# Reviewing a nanobody interface with a RovC-like DNA-binding domain

This site asks a binder to cover nonpolar and aromatic side chains while accommodating the lysine, arginines and acidic residues beside them. It lies on the helices of a T6SS transcription factor RovC-like DNA binding domain-containing protein from Alphaproteobacteria, and the binder is a nanobody.

Target sequence: MGQAIQAFLDKPPPGDTLTSYDREHMKLYMRLLDAERDGADWREAVRVLFGLDPDRDPVQCRSIHDAHLARAHWMTEQGYRDLVRESQRKG

Starting nanobody: EVQLVESGGGTVQPGGSLRLSCEVSGTDVTSFIVGWDRQAPGKQRELVATITFGGRTAYADSVKGRFAISRDKDKNTVYLEMNNLKPEDTAVYYCDVVYTYDDSNDIRVSWGQGTQVTVSS

Computed backbone of the complex, before any changes:
Amino acid sequence: MGQAIQAFLDKPPPGDTLTSYDREHMKLYMRLLDAERDGADWREAVRVLFGLDPDRDPVQCRSIHDAHLARAHWMTEQGYRDLVRESQRKG
Amino acid sequence: EVQLVESGGGTVQPGGSLRLSCEVSGTDVTSFIVGWDRQAPGKQRELVATITFGGRTAYADSVKGRFAISRDKDKNTVYLEMNNLKPEDTAVYYCDVVYTYDDSNDIRVSWGQGTQVTVSS
């Protein structure tokens, strides 16, 4: 597991609104998108970004990777709106 | 701290074009997503376009094919090219950035004061 303050779940909580889990894992989501853009293999991404060993349990590792990547895509397409709306009140 | 300066708004005829600019300044930050939102009088603020640091873009259905968001990494500037403008595009356009400081997981959002776009015959 990583050394972050918050551990990760097998998959982000689902839904059509931004969750606290999403806010806490924004860096992870963006790094997954960068890895995809750069053509990185999912095994390398899961090893580097989640600290998991894809050789030990490849099915679970792939599932964790794919679920978070899908949520990351949702974030850039829809979830961004919730972040902006929440922040538009300066006081 | 992060500051955003929008520019490029103005008044154009229907079918015209404008290019909005958003200059993002700040040190020791990682920006994740930069976006443009708009708000017309009496309407809810709506997302127009986003671009990630890695270059992925997304658009609202109402502007697909007419608007293009891009980033100039050398100038820390994000652009919104707006073509074939319609009266429905009239709004104040805001640039927003979702970011964190390099050694934090604390997500922050900043935005500018907005730039007016008016499309009228």
């Amino acid at each position: 597991m990583g050394q972050a303050i918050q551990a990760f779940l097998d998959k982000p909580p689902p839904g059509d609104t931004l969750t606290s889990y999403d806010r806490e894992h924004m860096k992870l989501y963006m790094r997954l998108l960068d890895a995809e853009r750069d053509g990185a293999d999912w095994r390398e991404a899961v090893r580097v970004l989640f600290g998991l060993d894809p050789d030990r349990d490849p099915v679970q590792c792939r599932s964790i990777h794919d679920a978070h990547l899908a949520r990351a895509h949702w974030m850039t397409e829809q979830g961004y709106r919730d972040l902006v709306r929440e922040s538009q009140r300066k006081g | 701290e992060v500051q955003l300066v929008e520019s490029g708004g103005g008044t154009v005829q229907p079918g015209g074009s404008l290019r909005l600019s958003c200059e993002v300044s700040g040190t020791d930050v990682t920006s994740f997503i930069v976006g443009w939102d708009r708000q017309a009088p009496g309407k809810q603020r709506e997302l127009v376009a986003t671009i990630t640091f890695g270059g992925r873009t997304a658009y609202a259905d109402s502007v697909k094919g007419r608007f293009a968001i891009s980033r100039d990494k050398d100038k820390n500037t994000v652009y919104l090219e707006m073509n074939n403008l319609k009266p429905e595009d009239t709004a104040v356009y805001y640039c927003d950035v979702v970011y964190t400081y390099d050694d934090s997981n604390d997500i922050r959002v900043s935005w500018g004061q907005g730039t007016q776009v008016t499309v009228s015959s």

All structures and binding outcomes here are computational estimates, and none has been measured. Residues are numbered sequentially along each chain, without an antibody numbering scheme. Every substitution is in the binder, and each variant is compared with the working design, the best sequence up to that point.

## Variant 1: I33→L

Binder I33, in CDR1, rests against target Y80. With leucine there, predicted binding is about the same. The new side chain keeps that contact and also reaches target M30 and T76, suggesting that either isomer suits this patch. The starting sequence remains the working design.

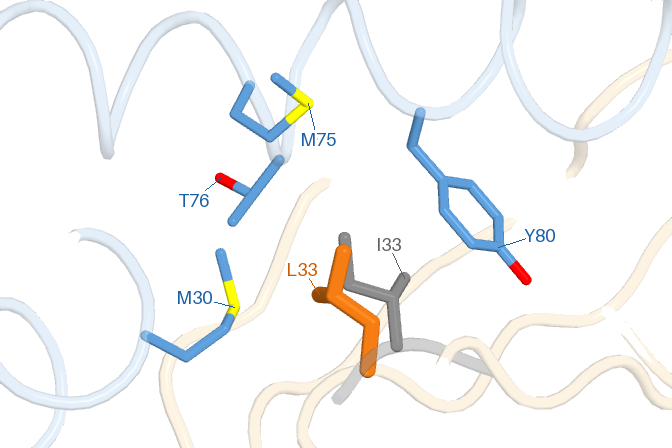
I33→L beside target M30, T76 and Y80, with the old side chain in gray, the new one in orange and target residues in blue. Throughout, dashed lines are the polar contacts of just the one model drawn; a bond that most other predictions lack is treated as absent in the text.

## Variant 2: N105→A

In CDR3, N105 only grazes target R23 and K27. Alanine leaves predicted binding essentially unchanged and is not kept. It brushes target R23, while binder T100 and S104 lose their contacts with target K27, which therefore seem dispensable here.

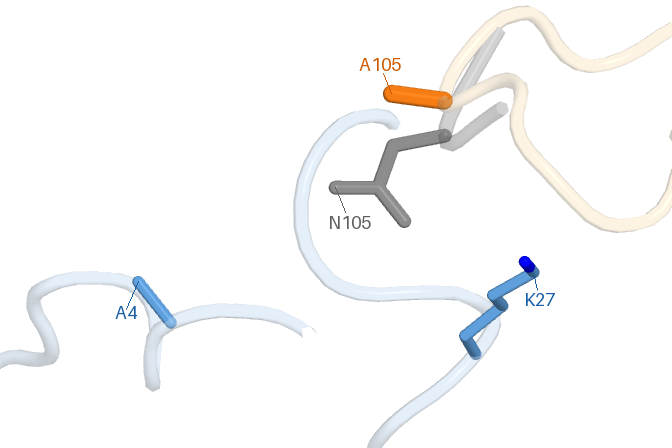
N105→A with target A4 and K27.

## Variant 3: N105→T

The same asparagine, at the fringe of target R23 and K27, becomes threonine. There is no clear predicted gain or loss, and the working design stands. Threonine finds no steady partner. Elsewhere, binder D96 gains a hydrogen bond to target Y80 and binder T100 leaves target K27, changes that may offset each other.

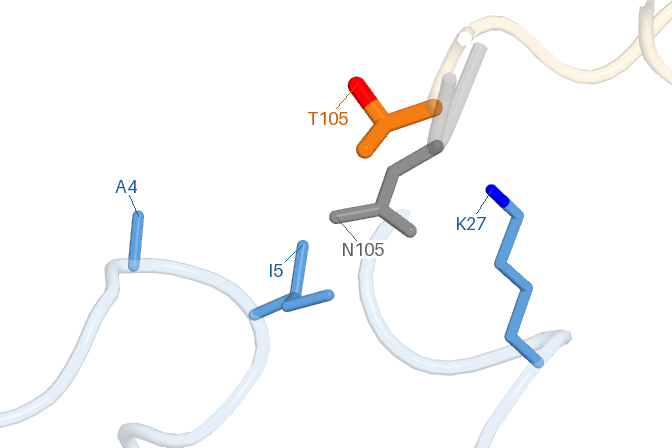
N105→T with target A4, I5 and K27.

## Variant 4: T52→N/F53→Y/R56→G

In CDR2, T52 lies against target T76, F53 skims target R37, and R56 both touches and hydrogen-bonds to target H73. Predicted binding holds level, so the set is dropped. Asparagine still meets target T76, tyrosine reaches target M30 and D34, and glycine has no steady contact. The new ring contacts may compensate for the missing arginine.

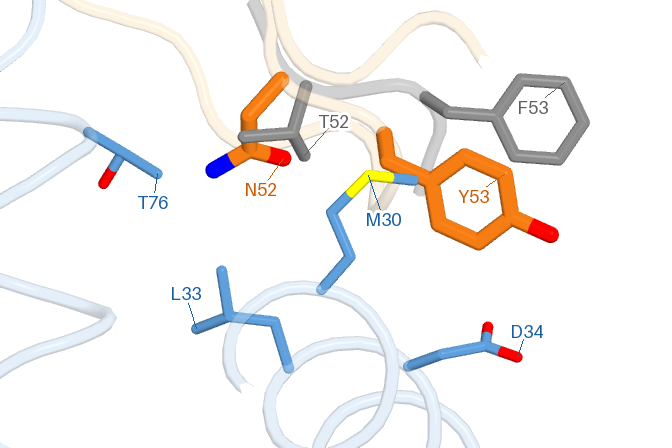
T52→N/F53→Y among target M30, L33, D34 and T76.

## Variant 5: F53→D/I107→V

Binder F53 lightly touches target R37, and I107 in CDR3 sits against target M26. The pair makes little difference to predicted binding and is not adopted. Valine preserves the methionine contact, while aspartate brings a like charge near target D34. That repulsion may be weak at the interface's edge.

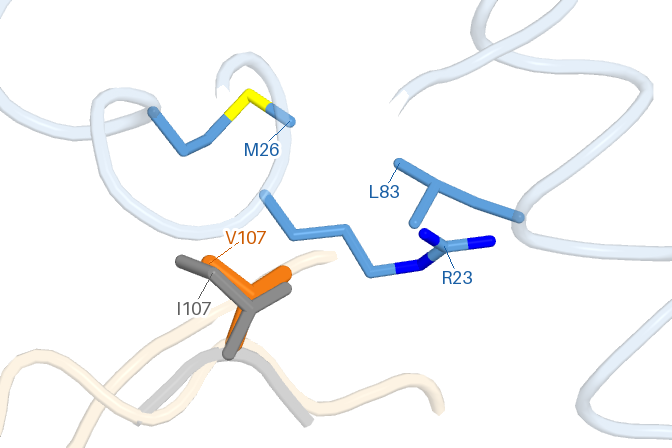
I107→V near target R23, M26 and L83.

## Variant 6: V34→M/N105→D

V34 in CDR1 has only a glancing contact with target Y80, as binder N105 does with target R23 and K27. Predicted binding is comparable, and neither substitution is retained. Methionine stays marginal, and aspartate forms a salt bridge with target K27. An exposed ion pair may do little more than repay the cost of displacing water.

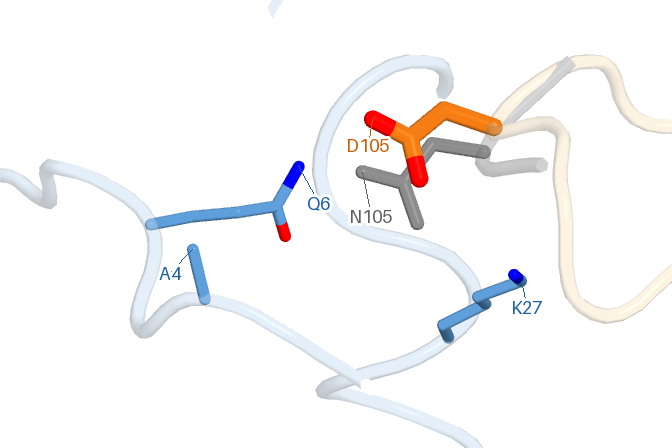
N105→D with target A4, Q6 and K27.

## Variant 7: T52→A/Y101→L/S104→H

Binder T52 contacts target T76. In CDR3, Y101 grazes target K27 and S104 makes a backbone hydrogen bond to it. The variant is predicted to bind about as well as the working design, which stays. Alanine keeps the T76 contact, leucine has no steady partner, and histidine loses the hydrogen bond. Binder V109 adds contact with target V84, perhaps balancing the losses.

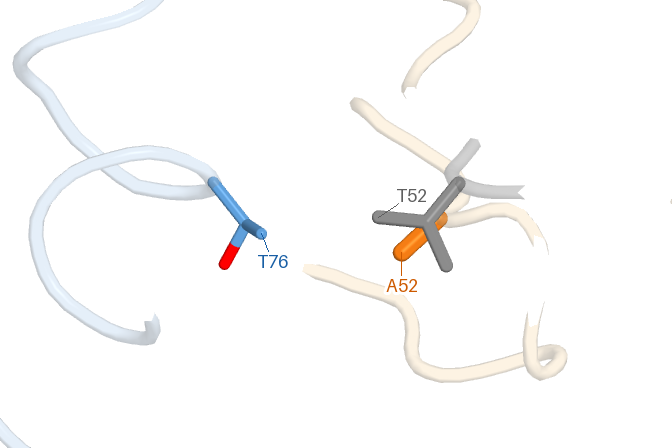
T52→A beside target T76.

## Variant 8: F53→Y

This substitution adds a hydroxyl to binder F53, which just reaches target R37. Predicted binding hardly moves, so phenylalanine remains. Tyrosine only skims target D34 and R37, suggesting that its closer packing in variant 4 depends on the accompanying substitutions.

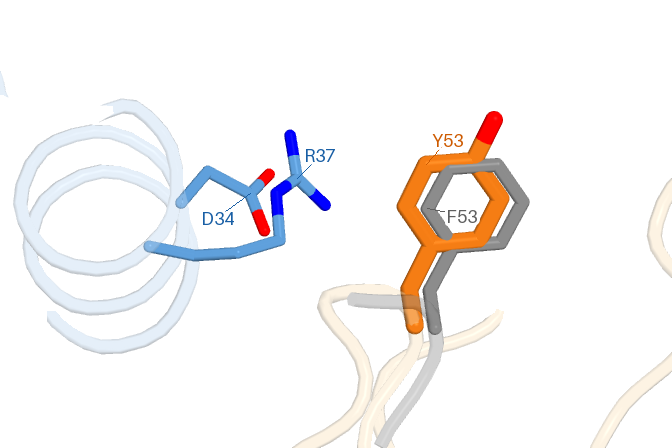
F53→Y near target D34 and R37.

## Variant 9: V98→S/V109→R

Two CDR3 valines cover a largely nonpolar stretch: V98 meets target Y80 and L83, and V109 meets target L83 and S87. Predicted binding is weaker, and the valines stay. The complex cannot be modelled reliably, so the new contacts are unknown. Serine probably removes useful packing and arginine may force a bulky charge against the helix, but their effects cannot be separated.

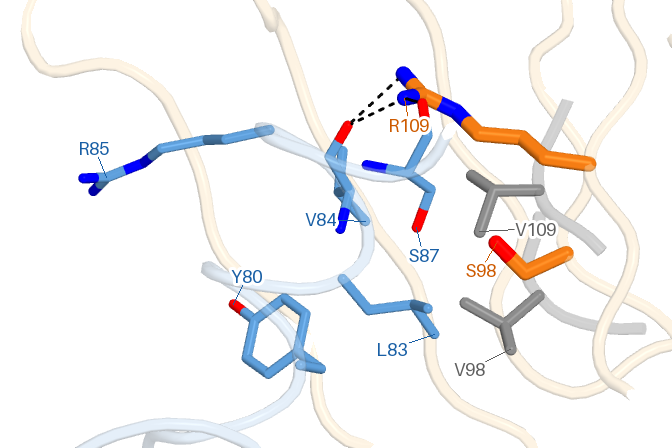
V98→S/V109→R with target Y80, L83, V84 and S87.

## Variant 10: T100→D/N105→D

In CDR3, T100 leans on target K27, which N105 only brushes. Two aspartates leave predicted binding much as before and are not carried forward. Binder D100 keeps the packing and forms salt bridges with target K27 and R31, while D105 remains peripheral. Packing grows at target Y80 and V84, but binder F32 loses target M26, possibly cancelling the benefit.

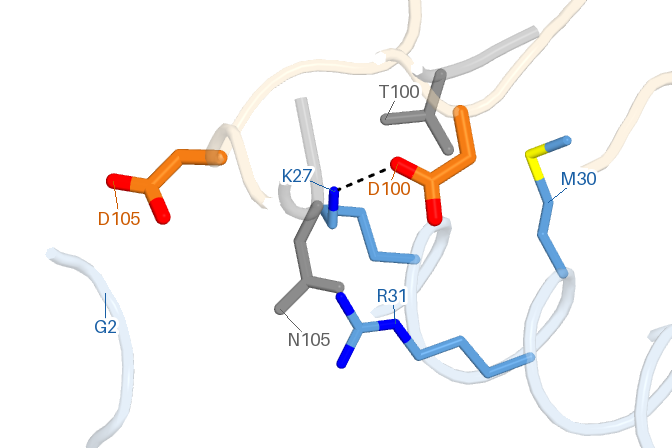
T100→D/N105→D near target K27, M30 and R31, with the old binder superimposed on the new pose.

## Variant 11: I33→T

Binder I33, which lies against target Y80, becomes a smaller, more polar residue. The result is a predicted loss, and isoleucine is retained. No dependable pose emerges. Since leucine is tolerated here and threonine is not, the position probably needs nonpolar bulk more than it needs a β-branched shape.

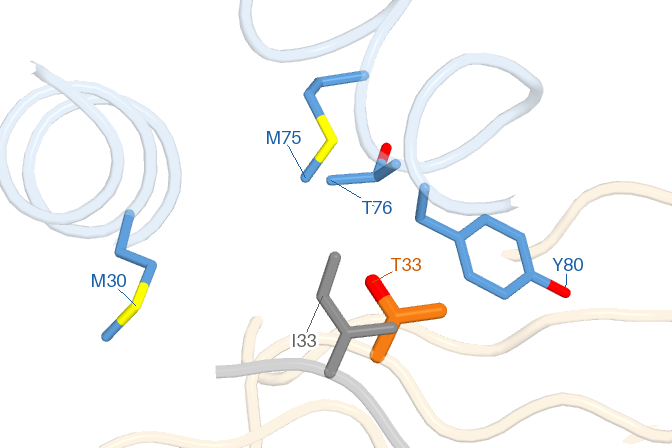
I33→T with target M30, T76 and Y80.

## Variant 12: V97→T/I107→L

In CDR3, V97 scarcely meets target Y80, while I107 contacts target M26. Predicted binding is stronger, and this becomes the working design. Binder T97 makes a backbone hydrogen bond to target Y80, and L107 spans target R23 and M26.

Binder D96 also adds a hydrogen bond and packing with target Y80, and R56 reaches target L33, although T100 leaves target K27. Closer seating around the tyrosine and leucine's wider reach could both contribute, but neither substitution is tested alone.

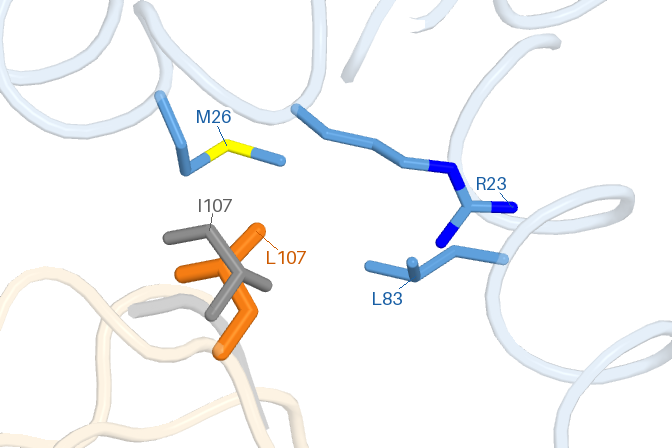
I107→L near target R23, M26 and L83.

## Variant 13: I33→L/F53→M/R56→A/A58→N

Binder I33 now touches target M30 and Y80, and F53 has no steady partner. In CDR2, R56 lies along target L33 and H73 and pairs with target E36, while A58 meets target E77. Together the substitutions give a predicted gain, and all are carried forward.

Leucine keeps isoleucine's contacts, methionine stays unengaged, alanine fits against target L33 and R37, and asparagine grazes target T76 and E77. Binder T52 gains a hydrogen bond to target D34, G55 a backbone bond to target R37, and N105 a contact with target E24. Binder T50 and S104 lose hydrogen bonds. Removing the long arginine may let CDR2 settle closer, though glycine there brings no predicted gain in variant 4, and no single substitution can take the credit.

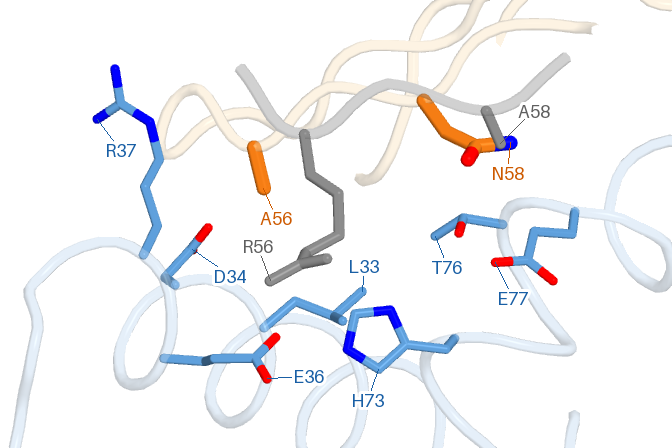
R56→A/A58→N among target L33, E36, R37, H73, T76 and E77.

## Variant 14: F32→Y/D103→E/N105→D

F32 in CDR1 covers target M26, K27 and M30. In CDR3, D103 brushes target K27 and N105 rests on target E24. The combination strengthens predicted binding and becomes the working design.

Tyrosine keeps target M26 and K27, glutamate lies against that lysine and forms a salt bridge, and aspartate has no steady contact. Binder N58 gains a hydrogen bond to the backbone of target T76, while G35 loses its backbone bond to target Y80. Glutamate's extra reach may help, but it is not isolated, and earlier salt bridges to this lysine bring no predicted gain.

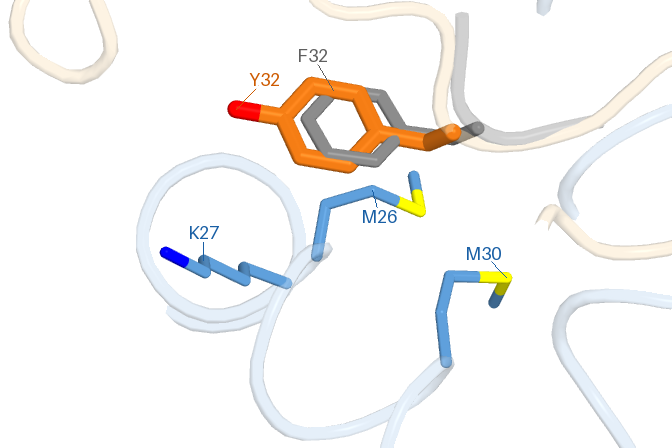
F32→Y beside target M26, K27 and M30.

## Variant 15: Y32→I/T52→D/A56→S/D96→W

Binder Y32 contacts target M26 and K27, T52 hydrogen-bonds to target D34, and A56 touches target L33 and R37. D96 in CDR3 hydrogen-bonds to target Y80 and nestles against it and target V84. Predicted binding is far weaker, and the set is discarded.

There is no trustworthy pose to inspect. Tryptophan could crowd target Y80 and disrupt its hydrogen bonding, while aspartate at 52 could repel target D34. The other substitutions may also contribute.

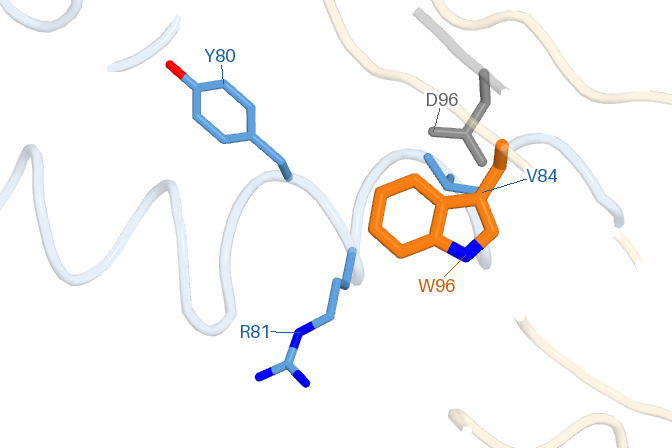
D96→W with target Y80, R81 and V84.

## Variant 16: V29→F

V29 in CDR1 makes no steady contact with the target. Phenylalanine produces a predicted gain and joins the working design. It has no steady target contact either. Elsewhere, binder T52 gains packing against target L33, and framework Q44 loses a hydrogen bond to target R85. The contacts do not readily explain the result, though an effect on loop shape is possible.

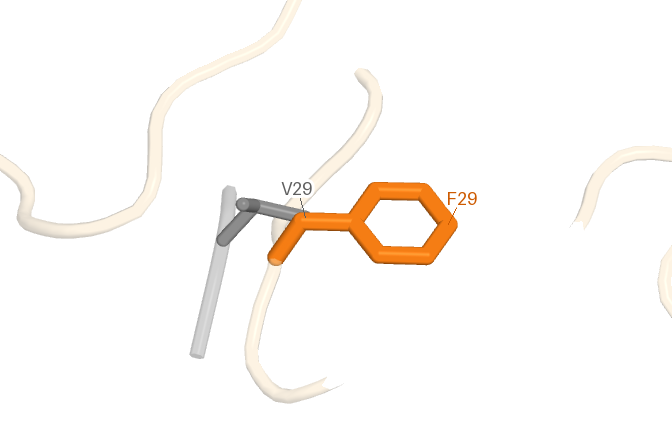
V29→F, with no target residue close enough to be drawn.

## Variant 17: Y32→L

In the working design, binder Y32 lies against target K27 alone. With leucine, predicted binding is stronger, and the substitution is kept. Leucine meets both target M26 and K27. Binder T100 regains the lysine, and the salt bridge to it passes from binder E103 to D105. A smaller nonpolar side chain may fit the helix better while leaving room for CDR3.

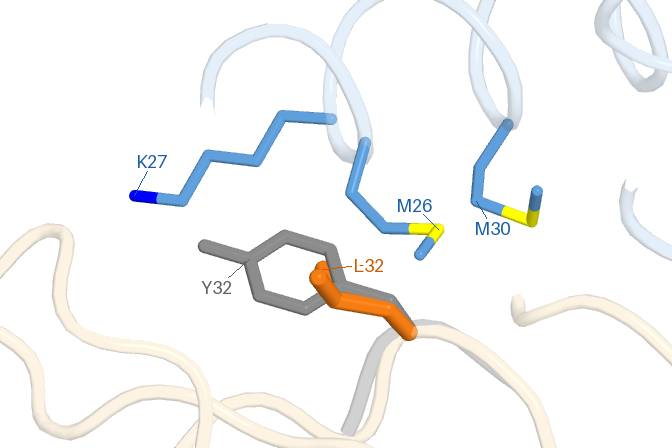
Y32→L beside target M26, K27 and M30.

## The resulting design

Variant 17 is the best overall, with a confidently modelled interface and far stronger predicted binding than the start. It carries V29→F/F32→L/I33→L/F53→M/R56→A/A58→N/V97→T/D103→E/N105→D/I107→L.

Final nanobody: EVQLVESGGGTVQPGGSLRLSCEVSGTDFTSLLVGWDRQAPGKQRELVATITMGGATNYADSVKGRFAISRDKDKNTVYLEMNNLKPEDTAVYYCDTVYTYDESDDLRVSWGQGTQVTVSS

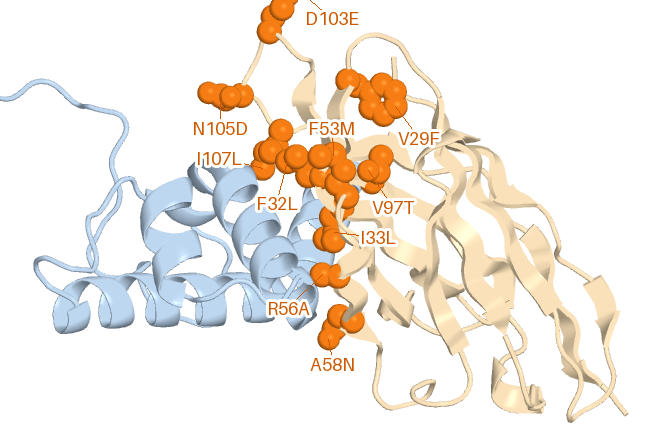
The final complex, with the target in pale blue, the binder in pale orange and side chains that differ from the start as orange spheres.

## What this target wants from a binder

The predictions favor nonpolar cover over target Y80, L83 and V84. Binder L33, L47, T50 and V98 surround the tyrosine, D96 and T97 hydrogen-bond to it, and V109 continues the packing along the helix. Around target R23, M26 and K27, they favor leucine at binder 32, which is tested alone, and at 107, which is supported only together with T97.

Near target L33, D34 and R37, the favored CDR2 is compact, with hydrogen bonds through binder T52, G54 and G55 and packing from A56. An acidic CDR3 residue can pair with target K27, but a salt bridge does not ensure a predicted gain. Phenylalanine is favored at binder 29, apparently for an indirect reason.

The predictions argue against a small polar residue at binder 33 and against replacing the valines at 98 and 109 together with polar or charged residues. Bulk at binder 96 and an acid at 52 also deserve caution, although that evidence comes from one variant with several substitutions.